Fitting an antibody to a TF-B3 domain

An arginine-rich surface is an awkward thing to bind. Each arginine offers a positive charge, hydrogen-bond donors and a long stem to pack against, and here acidic, polar and oily side chains lie among them. Our target is a TF-B3 domain-containing protein from Nyssa sinensis, and the binder is an antibody Fv. All structures and binding outcomes here come from computation, not measurement.

Target: MNGRELSFKKKLSSTDVNRNLEIPRSRARHLPAGNQTMRVLEQNGRPWLLKCSRRRGGRRYLTDQWRDFVRTVTPRKGDILRFYYSAADVFRLDPLAL

Starting binder: VH: EVQLQESGPSLVKPSQTLSLTCSVTGDTKDFFAWSWIRKFPGNKLEYMGYIDYDGRTYYHPSLKSRISITRDTSKNQHYLQLSSVTTEDTATYYCANSTLDYWGEGTLVTVSA VL: DIVLTQSPATLSVTPGDSVSLSCRASQSIYRYLHWYQQKSHESPRLLIKYVSKSVSGIPSRFSGSGSGTDFTLSINSVETEDFGMYFCQQSFSSPTTFGGGTKLEIK

This is the structural model for those sequences.
């Protein structure tokens, strides 16, 4: 993952874990236009298809397989995820960091 | 129906470069990286590294000075070069996708004077 | 590097027995633990991903459990085709590492 540009990082809130991941408003770069799907690759290359949805107030969320990710990986409030831009609508995700 | 197949020499002399090819057939639309793994005598497995779809590589730190992984997208092949081999590099070499759900058949490479 | 310690090294059973294979990680890897089977003269085959997630084509007698540092592969009613090596693998941290394996053999 070294050398890729960080798109954003997120310290998980209770809402992120229980619902959808809210994308930080600051410095989230290369995000697709609303309602487009991001292919997010873990370190092992496993893809998660996360839809970038725009909601009221201009806030953006990752949906679709986000719930599957949470059920599979069981991240906790306070864990940090880092999303790196790779190519058009393809991102890389570092594993959970404490 | 994805298939991976290793090819290359089965015998390499010490100090030479081991060169292997992995040929991939079938639907690889969900492959984003292509990798090499080896299994030593005694059943120890080592993930050697990968090359991803945009050409970036990751190498195991212990191999970083000797390993090169490259890819030819038009042929759907990826390649391993391991320089300055010793008898300790004797192993069965596998190619795979990076998530390790598809593996080649493996090829035994013996490094012997 | 994250070390995965598998135990026992060898497990001798009779077909029909139910067994559990252990994998312990040197640090928490959350649920980034996967199980592989390798029979003699074959390539490894993925059995279980992310601790307990099923893999298409794998018999339902294979199941996984655990989290954090302690993980288990369970085989309910071992069949003769199940004998061979079993490896755990972590994908949490680079470099990706494997356990030393458990040999499942006929008693």
């Amino acid at each position: 993952m070294n050398g890729r540009e960080l798109s954003f990082k997120k310290k998980l809130s209770s809402t992120d874990v229980n619902r959808n991941l809210e994308i930080p408003r600051s410095r989230a770069r290369h995000l697709p236009a609303g309602n487009q799907t991001m292919r997010v690759l873990e370190q092992n290359g496993r893809p998660w298809l996360l839809k970038c949805s725009r909601r009221r107030g201009g806030r953006r969320y990752l949906t679709d397989q986000w719930r599957d990710f949470v059920r599979t990986v069981t991240p906790r409030k306070g864990d940090i995820l880092r999303f790196y831009y790779s190519a058009a609508d393809v991102f890389r995700l570092d594993p959970l960091a404490l | 129906e994805v298939q991976l197949q290793e090819s290359g020499p089965s015998l390499v002399k010490p100090s030479q470069t081991l060169s292997l090819t992995c040929s991939v057939t079938g639907d690889t639309k969900d492959f984003f990286a292509w990798s090499w793994i080896r299994k030593f005598p005694g059943n120890k497995l080592e993930y050697m590294g990968y090359i991803d779809y945009d050409g970036r590589t990751y190498y195991h730190p212990s191999l970083k000075s000797r390993i090169s992984i490259t890819r030819d997208t038009s042929k759907n092949q990826h390649y391993l070069q391991l320089s300055s081999v010793t008898t300790e590099d004797t192993a069965t070499y596998y190619c795979a996708n990076s998530t390790l759900d598809y593996w080649g058949e493996g090829t035994l490479v013996t490094v012997s004077a | 590097d994250i070390v995965l310690t598998q135990s026992p090294a060898t497990l001798s059973v009779t077909p029909g027995d139910s067994v559990s294979l252990s994998c312990r990680a040197s640090q928490s890897i959350y649920r980034y633990l996967h199980w592989y089977q390798q029979k003699s003269h074959e390539s490894p085959r993925l059995l279980i991903k992310y601790v307990s997630k099923s893999v298409s084509g794998i018999p339902s007698r294979f199941s996984g459990s655990g989290s954090g540092t302690d993980f288990t592969l369970s085989i309910n009613s071992v069949e003769t085709e199940d004998f061979g090596m079993y490896f755990c693998q972590q994908s949490f941290s680079s470099p990706t590492t494997f356990g030393g394996g458990t040999k499942l053999e006929i008693k």

Binder residues carry a VH or VL label, and unlabelled residues belong to the target. Numbering runs sequentially along each chain. Each variant is compared with the template, the best design so far.

Do VH Asp54His and VL Tyr30Arg qualify as a predicted improvement?

Result: They don't; predicted binding falls sharply. In the template, VH Asp54 forms a salt bridge with Arg4 and a hydrogen bond with Ser86, while VL Tyr30 hydrogen-bonds to Arg76 and packs against Leu96. The variant has no reliable pose, but removing an acid and adding a base near arginines plausibly costs it.

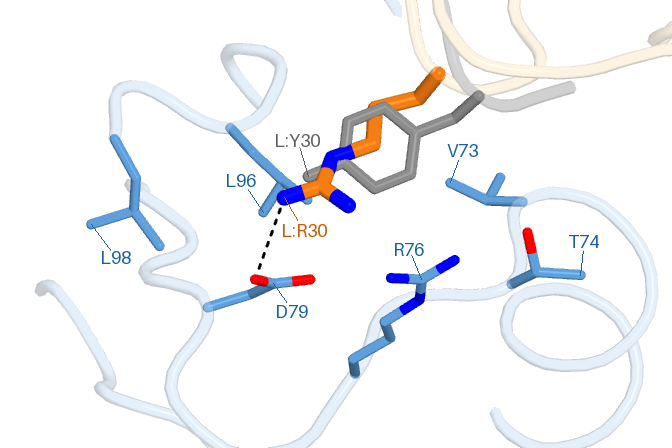
VL Tyr30Arg near Arg76, Asp79 and Leu96, with the old side chain gray, the new one orange and target residues blue. The close-ups each come from a single predicted structure, whose polar contacts are dashed; the text follows the consensus of the predictions, so the two can differ.

Are VH Arg56Gln and VL Tyr30Met predicted to improve on the template?

Result: Yes, and this becomes the template. VH Arg56 held a positive charge beside Arg4, whereas glutamine hydrogen-bonds to it. VL Met30 gives up the bond to Arg76 and settles against Pro75, Pro95 and Ala97. Less repulsion and a flexible nonpolar fit could both help, although VH Asp54 loses its salt bridge.

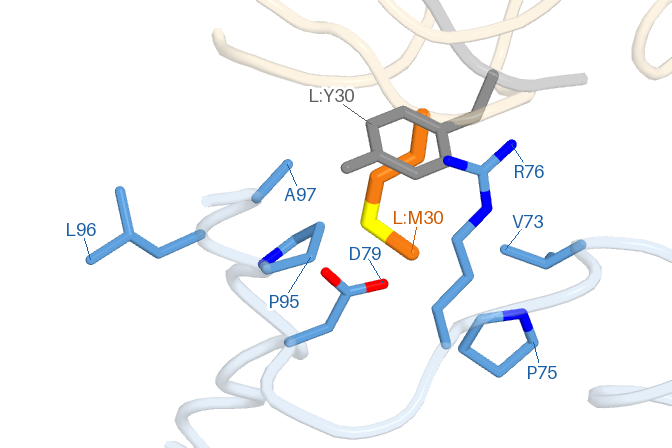
VL Tyr30Met with Pro75, Arg76, Pro95 and Ala97.

How does predicted affinity change with VH Phe32Asp and VL Thr96Ser?

Result: It rises, and both edits carry forward. VH Asp32 touches Pro47 just as phenylalanine did, and VL position 96 has no steady contact either way, so the direct contacts explain little. A small loop adjustment may matter, since VH Ala33 and VH Tyr50 now pack against Gly45.

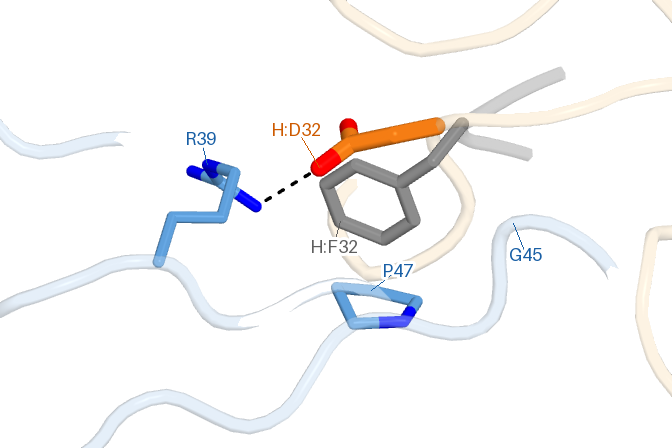
VH Phe32Asp beside Arg39, Gly45 and Pro47.

What effect do VH Tyr53Trp and VL Tyr32Val have on modelled affinity?

Result: Modelled affinity decreases. VH Trp53 keeps the packing on Arg39 and adds Val90, but the short VL Val32 holds only Val73, where tyrosine also reached Pro95. The pose shifts and hydrogen bonds to Gln43 and Asn44 disappear, suggesting that these size changes unseat the binder.

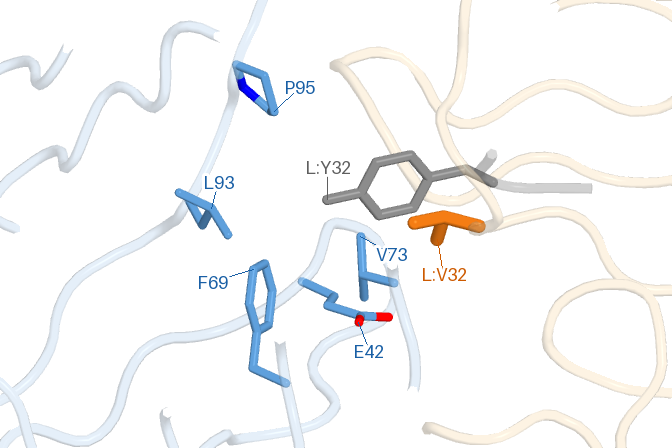
VL Tyr32Val with Glu42, Val73 and Pro95.

Do VH Asp52Asn and VH Gln56Glu strengthen or weaken the predicted complex?

Result: They weaken it greatly in the prediction. VH Asp52 had a salt bridge to Arg92, which asparagine only grazes. VH Glu56, replacing a glutamine that scarcely met Arg4, pairs with both arginines and hydrogen-bonds to Ser86. Those gains are not enough, so the acid's placement may matter more than its presence.

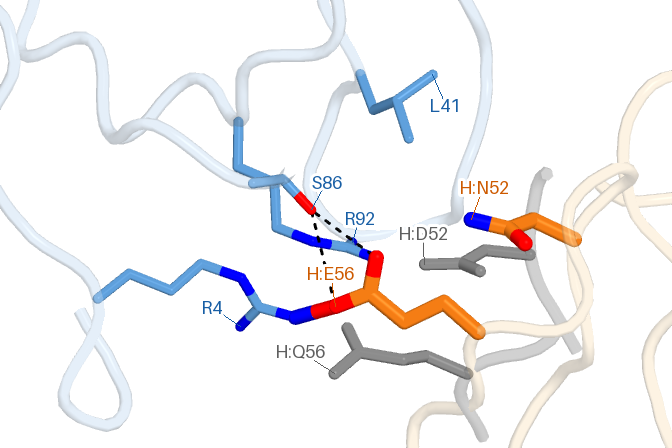
VH Gln56Glu and VH Asp52Asn near Arg4, Ser86 and Arg92.

Would VL Tyr50Val and VL Ser93Asp earn a place on predicted binding?

Result: They wouldn't; predicted binding drops steeply. VL Tyr50 hydrogen-bonded to Glu42 and lay against Thr72 and Val73, while VL Ser93 only brushed Gln43. No dependable pose emerges. Valine may be too small to cover the helix, or the new acid may be unwelcome near Glu42.

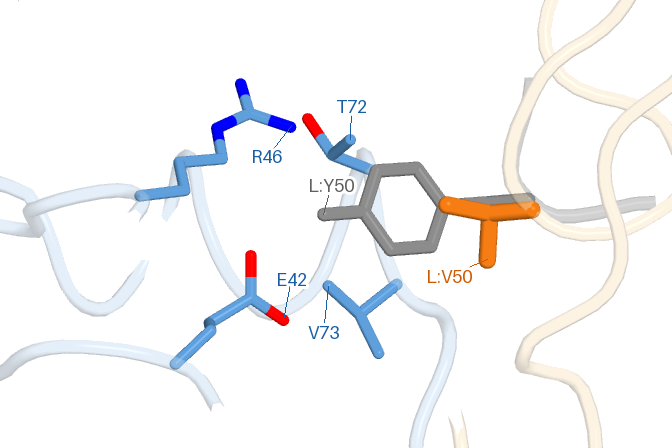
VL Tyr50Val near Glu42, Thr72 and Val73, with the variant laid onto the earlier pose.

Is the variant with VH Asp32Phe and VH Leu100Phe expected to beat the template?

Result: No, it is a predicted step backward. The restored VH Phe32 adds Leu49 to the Pro47 contact, and VH Phe100 reaches Asn44, where leucine had no steady partner. However, VH Tyr50 and VH Ser98 lose their hydrogen bonds to Gln43 and Asn44. The extra bulk may disturb the grip on that loop.

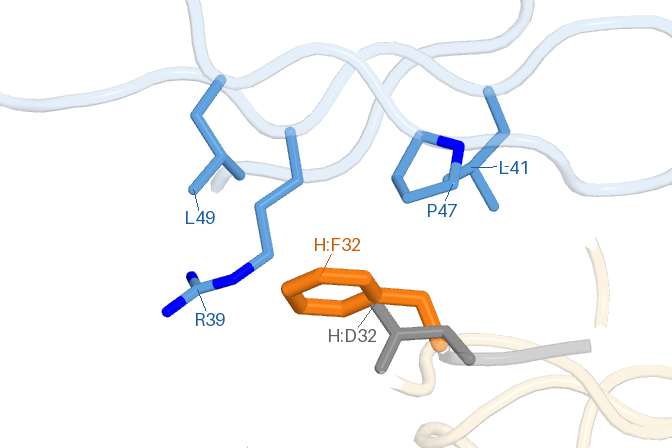
VH Asp32Phe beside Pro47 and Leu49.

What happens to predicted affinity with VH Tyr50Phe and VH Gln56Phe?

Result: It falls. VH Phe50 still packs against Asn44 and Gly45, but without a hydroxyl it cannot bond to the Gln43 backbone or Arg92. VH Phe56 rests on Arg4, which glutamine hardly reached. The added packing seems a poor trade for those polar links.

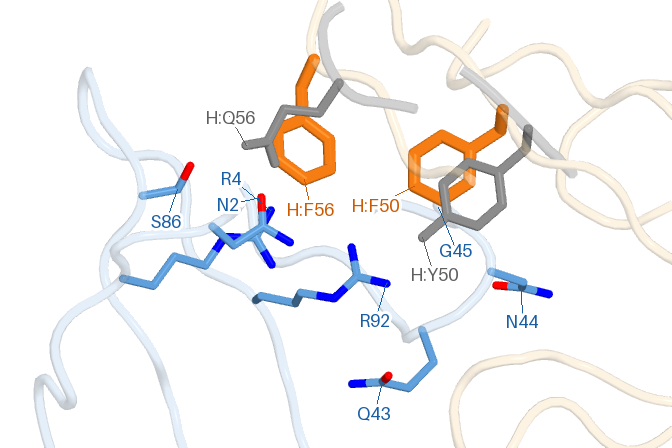
VH Tyr50Phe and VH Gln56Phe with Arg4, Gln43, Asn44, Gly45 and Arg92.

How do VH Asp54Leu and VL Tyr50His affect computed affinity?

Result: Computed affinity increases, giving a new template. VH Asp54, with its salt bridge long gone, only skimmed Ala87 and Val90, and leucine now packs on Val90. VL His50 drops the hydrogen bond to Glu42 but keeps a ring against Thr72 and Val73. VH Phe31 also gains Arg39, Pro47 and Leu49. Better nonpolar packing is a likely reason, though neither edit is tested alone.

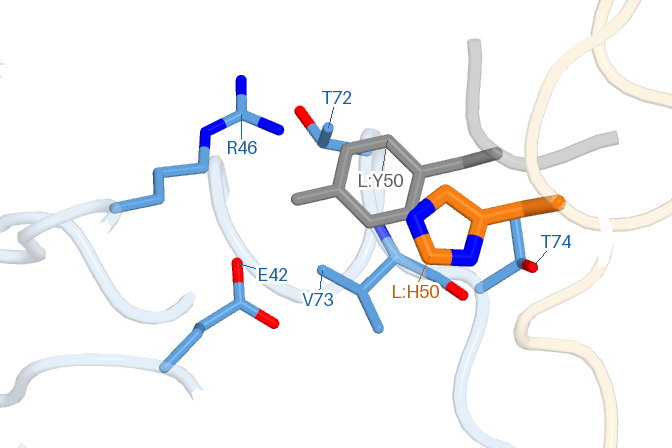
VL Tyr50His with Glu42, Thr72 and Val73.

Is the modelled complex stronger or weaker with VH Gln56Arg and VL Met30Arg?

Result: Much weaker in the model. VH Gln56 was hydrogen-bonding to Arg92, and VL Met30 was packing against Asp79, Pro95 and Ala97. The variant finds no trustworthy pose, perhaps because both edits bring positive charge toward target arginines.

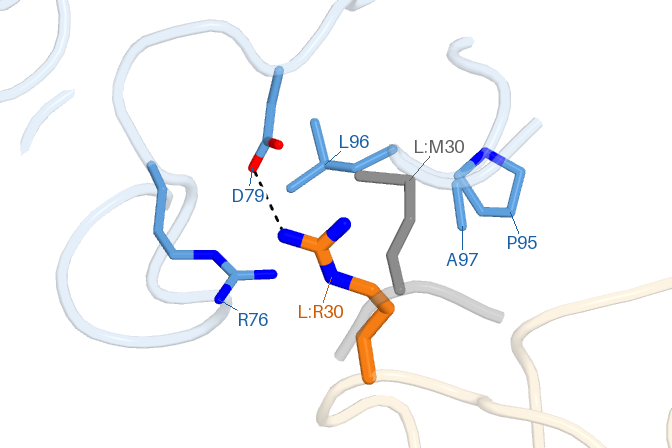
VL Met30Arg near Arg76, Asp79, Pro95 and Ala97.

Do VL Ile29Val and VL Met30Arg make the cut on predicted binding?

Result: They don't; predicted binding goes far down. VL position 29 has no steady contact before or after. VL Arg30 forms a salt bridge with Asp79 and touches Leu98, but leaves Pro95 and Ala97, and VL Phe92 loses Ala97 too. The ion pair apparently cannot replace that packing.

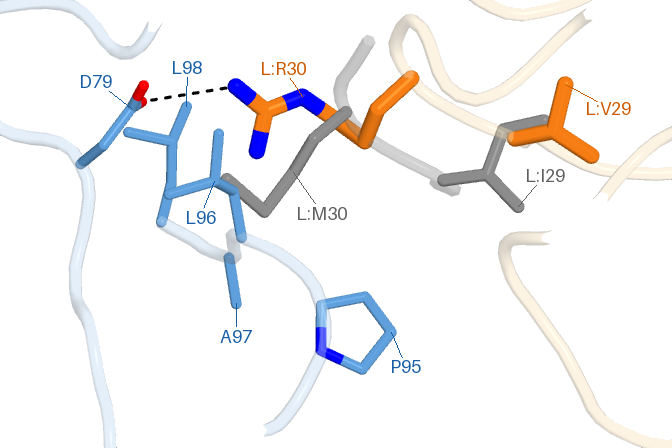
VL Met30Arg and VL Ile29Val near Asp79, Pro95, Ala97 and Leu98.

Do VL Met30Arg and VL His50Tyr give a predicted advance on the template?

Result: No, a large predicted step backward. VL Arg30 again trades methionine's packing for the Asp79 salt bridge, and now sits close to the positive Arg76. VL Tyr50 regains the bond to Glu42 but loses Val73, and VH Phe31 loses its contacts. Repulsion and lost packing may both contribute.

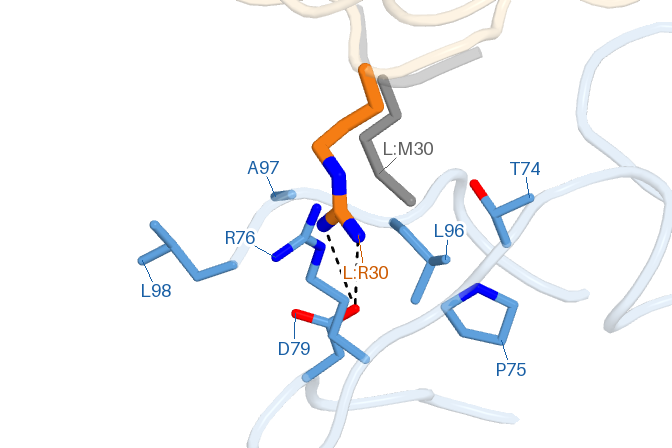
VL Met30Arg near Arg76 and Asp79, with the old binder laid onto the new pose.

Where does predicted affinity go with VL Met30Arg and VL Arg31Gln?

Result: It falls a long way. VL Arg30 pairs with Asp79 and touches Leu96 in place of Pro95 and Ala97. VL Gln31 removes a like charge beside Arg76, but also loses the packing there and a hydrogen bond to Thr74. Arginine at VL position 30 has now fared badly with every companion edit, making it the likely common cause.

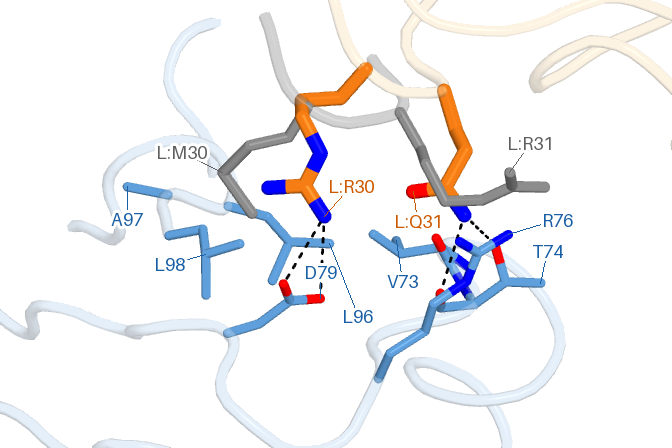
VL Met30Arg and VL Arg31Gln with Thr74, Arg76, Asp79 and Leu96.

What do VL Phe92Glu and VL Ser94Thr do to expected affinity?

Result: Expected affinity decreases sharply. VL Thr94 keeps serine's hydrogen bond to Gln43 and adds packing. VL Glu92 retains Pro95 but loses Ala97. Putting a charge on this nonpolar patch is the more plausible culprit.

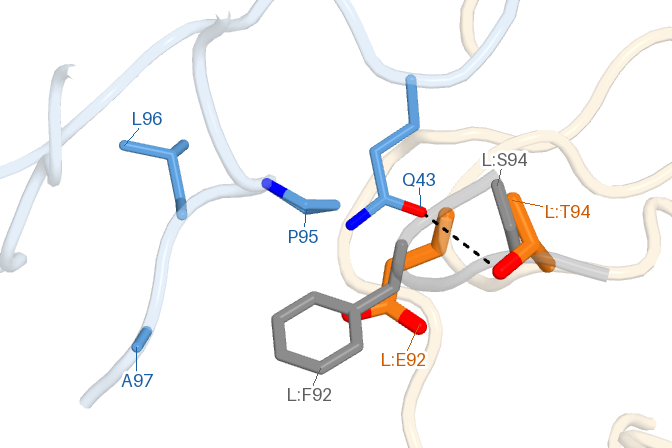
VL Phe92Glu and VL Ser94Thr with Gln43, Pro95 and Ala97.

Do VH Tyr50Gln and VL Arg31Tyr tighten or loosen the predicted complex?

Result: They loosen it greatly in the prediction. VH Gln50 keeps only Asn44, losing Gly45 and the bonds to Gln43 and Arg92. VL Tyr31 leaves Thr74 and Arg76 to pack against Val73, Pro75 and Asp79, hydrogen-bonding to the last. The pose shifts and VH Phe31 loses its hold, suggesting that the original side chains helped orient the binder.

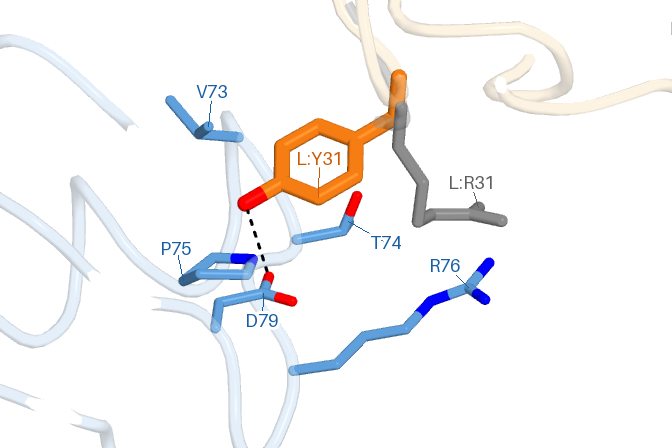
VL Arg31Tyr among Val73, Thr74, Pro75, Arg76 and Asp79.

Are VH Tyr50Ile and VL Tyr32Arg worth keeping for predicted binding?

Result: They aren't; predicted binding plunges. No convincing pose remains to inspect. Isoleucine cannot make the hydrogen bonds of VH Tyr50, and VL Arg32 puts a charge where a ring lay against Val73 and Pro95. Either could be responsible.

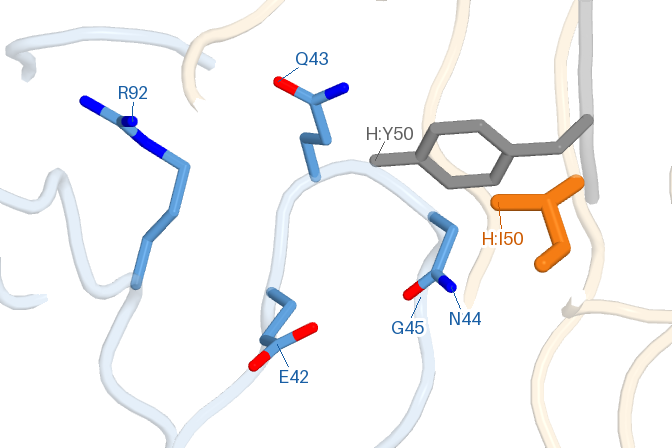
VH Tyr50Ile near Gln43, Asn44, Gly45 and Arg92.

Are VL Ser28Gly and VL Phe92Ile predicted to outdo the template?

Result: No, they come out roughly equal, and the template stays. VL position 28 grazes Ala97 either way. VL Ile92 keeps Pro95 but loses Ala97, and VH Phe31 loses Arg39 and Leu49. Glutamate at VL position 92 kept and lost the same partners, so nonpolar character probably matters more there than the Ala97 contact.

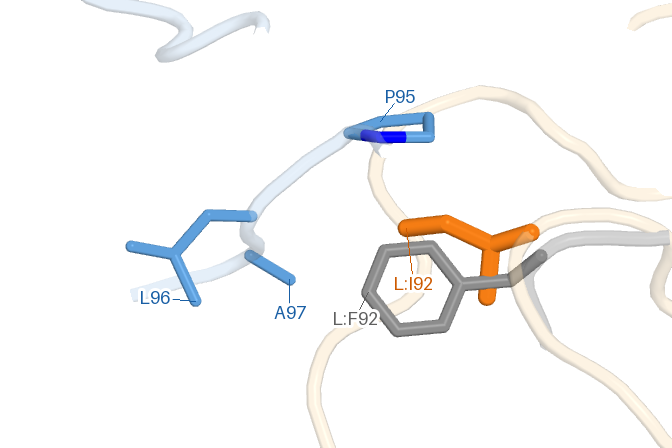
VL Phe92Ile with Pro95, Leu96 and Ala97.

The best design carries VH Phe32Asp, VH Asp54Leu, VH Arg56Gln, VL Tyr30Met, VL Tyr50His and VL Thr96Ser. It has a confidently modelled interface and is predicted to bind far better than the start.

Final binder: VH: EVQLQESGPSLVKPSQTLSLTCSVTGDTKDFDAWSWIRKFPGNKLEYMGYIDYLGQTYYHPSLKSRISITRDTSKNQHYLQLSSVTTEDTATYYCANSTLDYWGEGTLVTVSA VL: DIVLTQSPATLSVTPGDSVSLSCRASQSIMRYLHWYQQKSHESPRLLIKHVSKSVSGIPSRFSGSGSGTDFTLSINSVETEDFGMYFCQQSFSSPSTFGGGTKLEIK

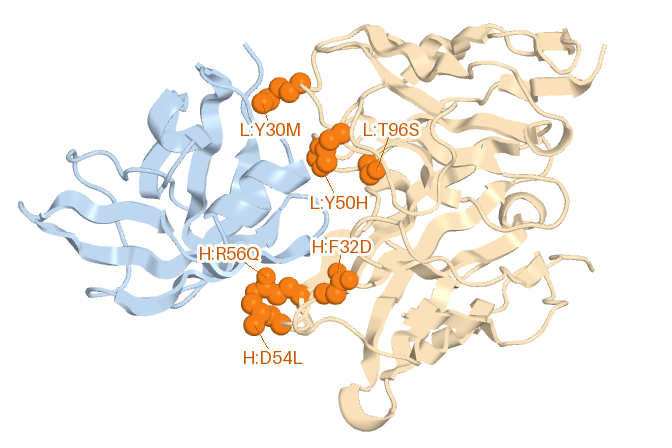
The final complex, with the target pale blue, the binder pale orange and side chains that differ from the start as orange spheres.

So what does this target want? Every edit came paired, so each preference is an inference. The predictions favor a precise polar core: VH Tyr50 linking the Gln43 backbone to Arg92, VH Asp52 pairing with Arg92, and a neutral VH Gln56 bonding to it too. VH Ser98 and VL Ser94 hold Asn44 and Gln43.

Around that core, the predictions favor uncharged packing: VL Met30, VL Tyr32 and a nonpolar VL position 92 around Pro95, a ring such as VL His50 on Thr72 and Val73, and VH Leu54 on Val90. They also favor keeping VL Arg31 at Thr74, despite the nearby Arg76. They argue against arginine at VL position 30 or VH position 56, an acid at VL position 92, replacing VH Tyr50, and added bulk that disturbs the hold on Gln43 and Asn44. Even on this charged surface, a new salt bridge does not guarantee better predicted binding.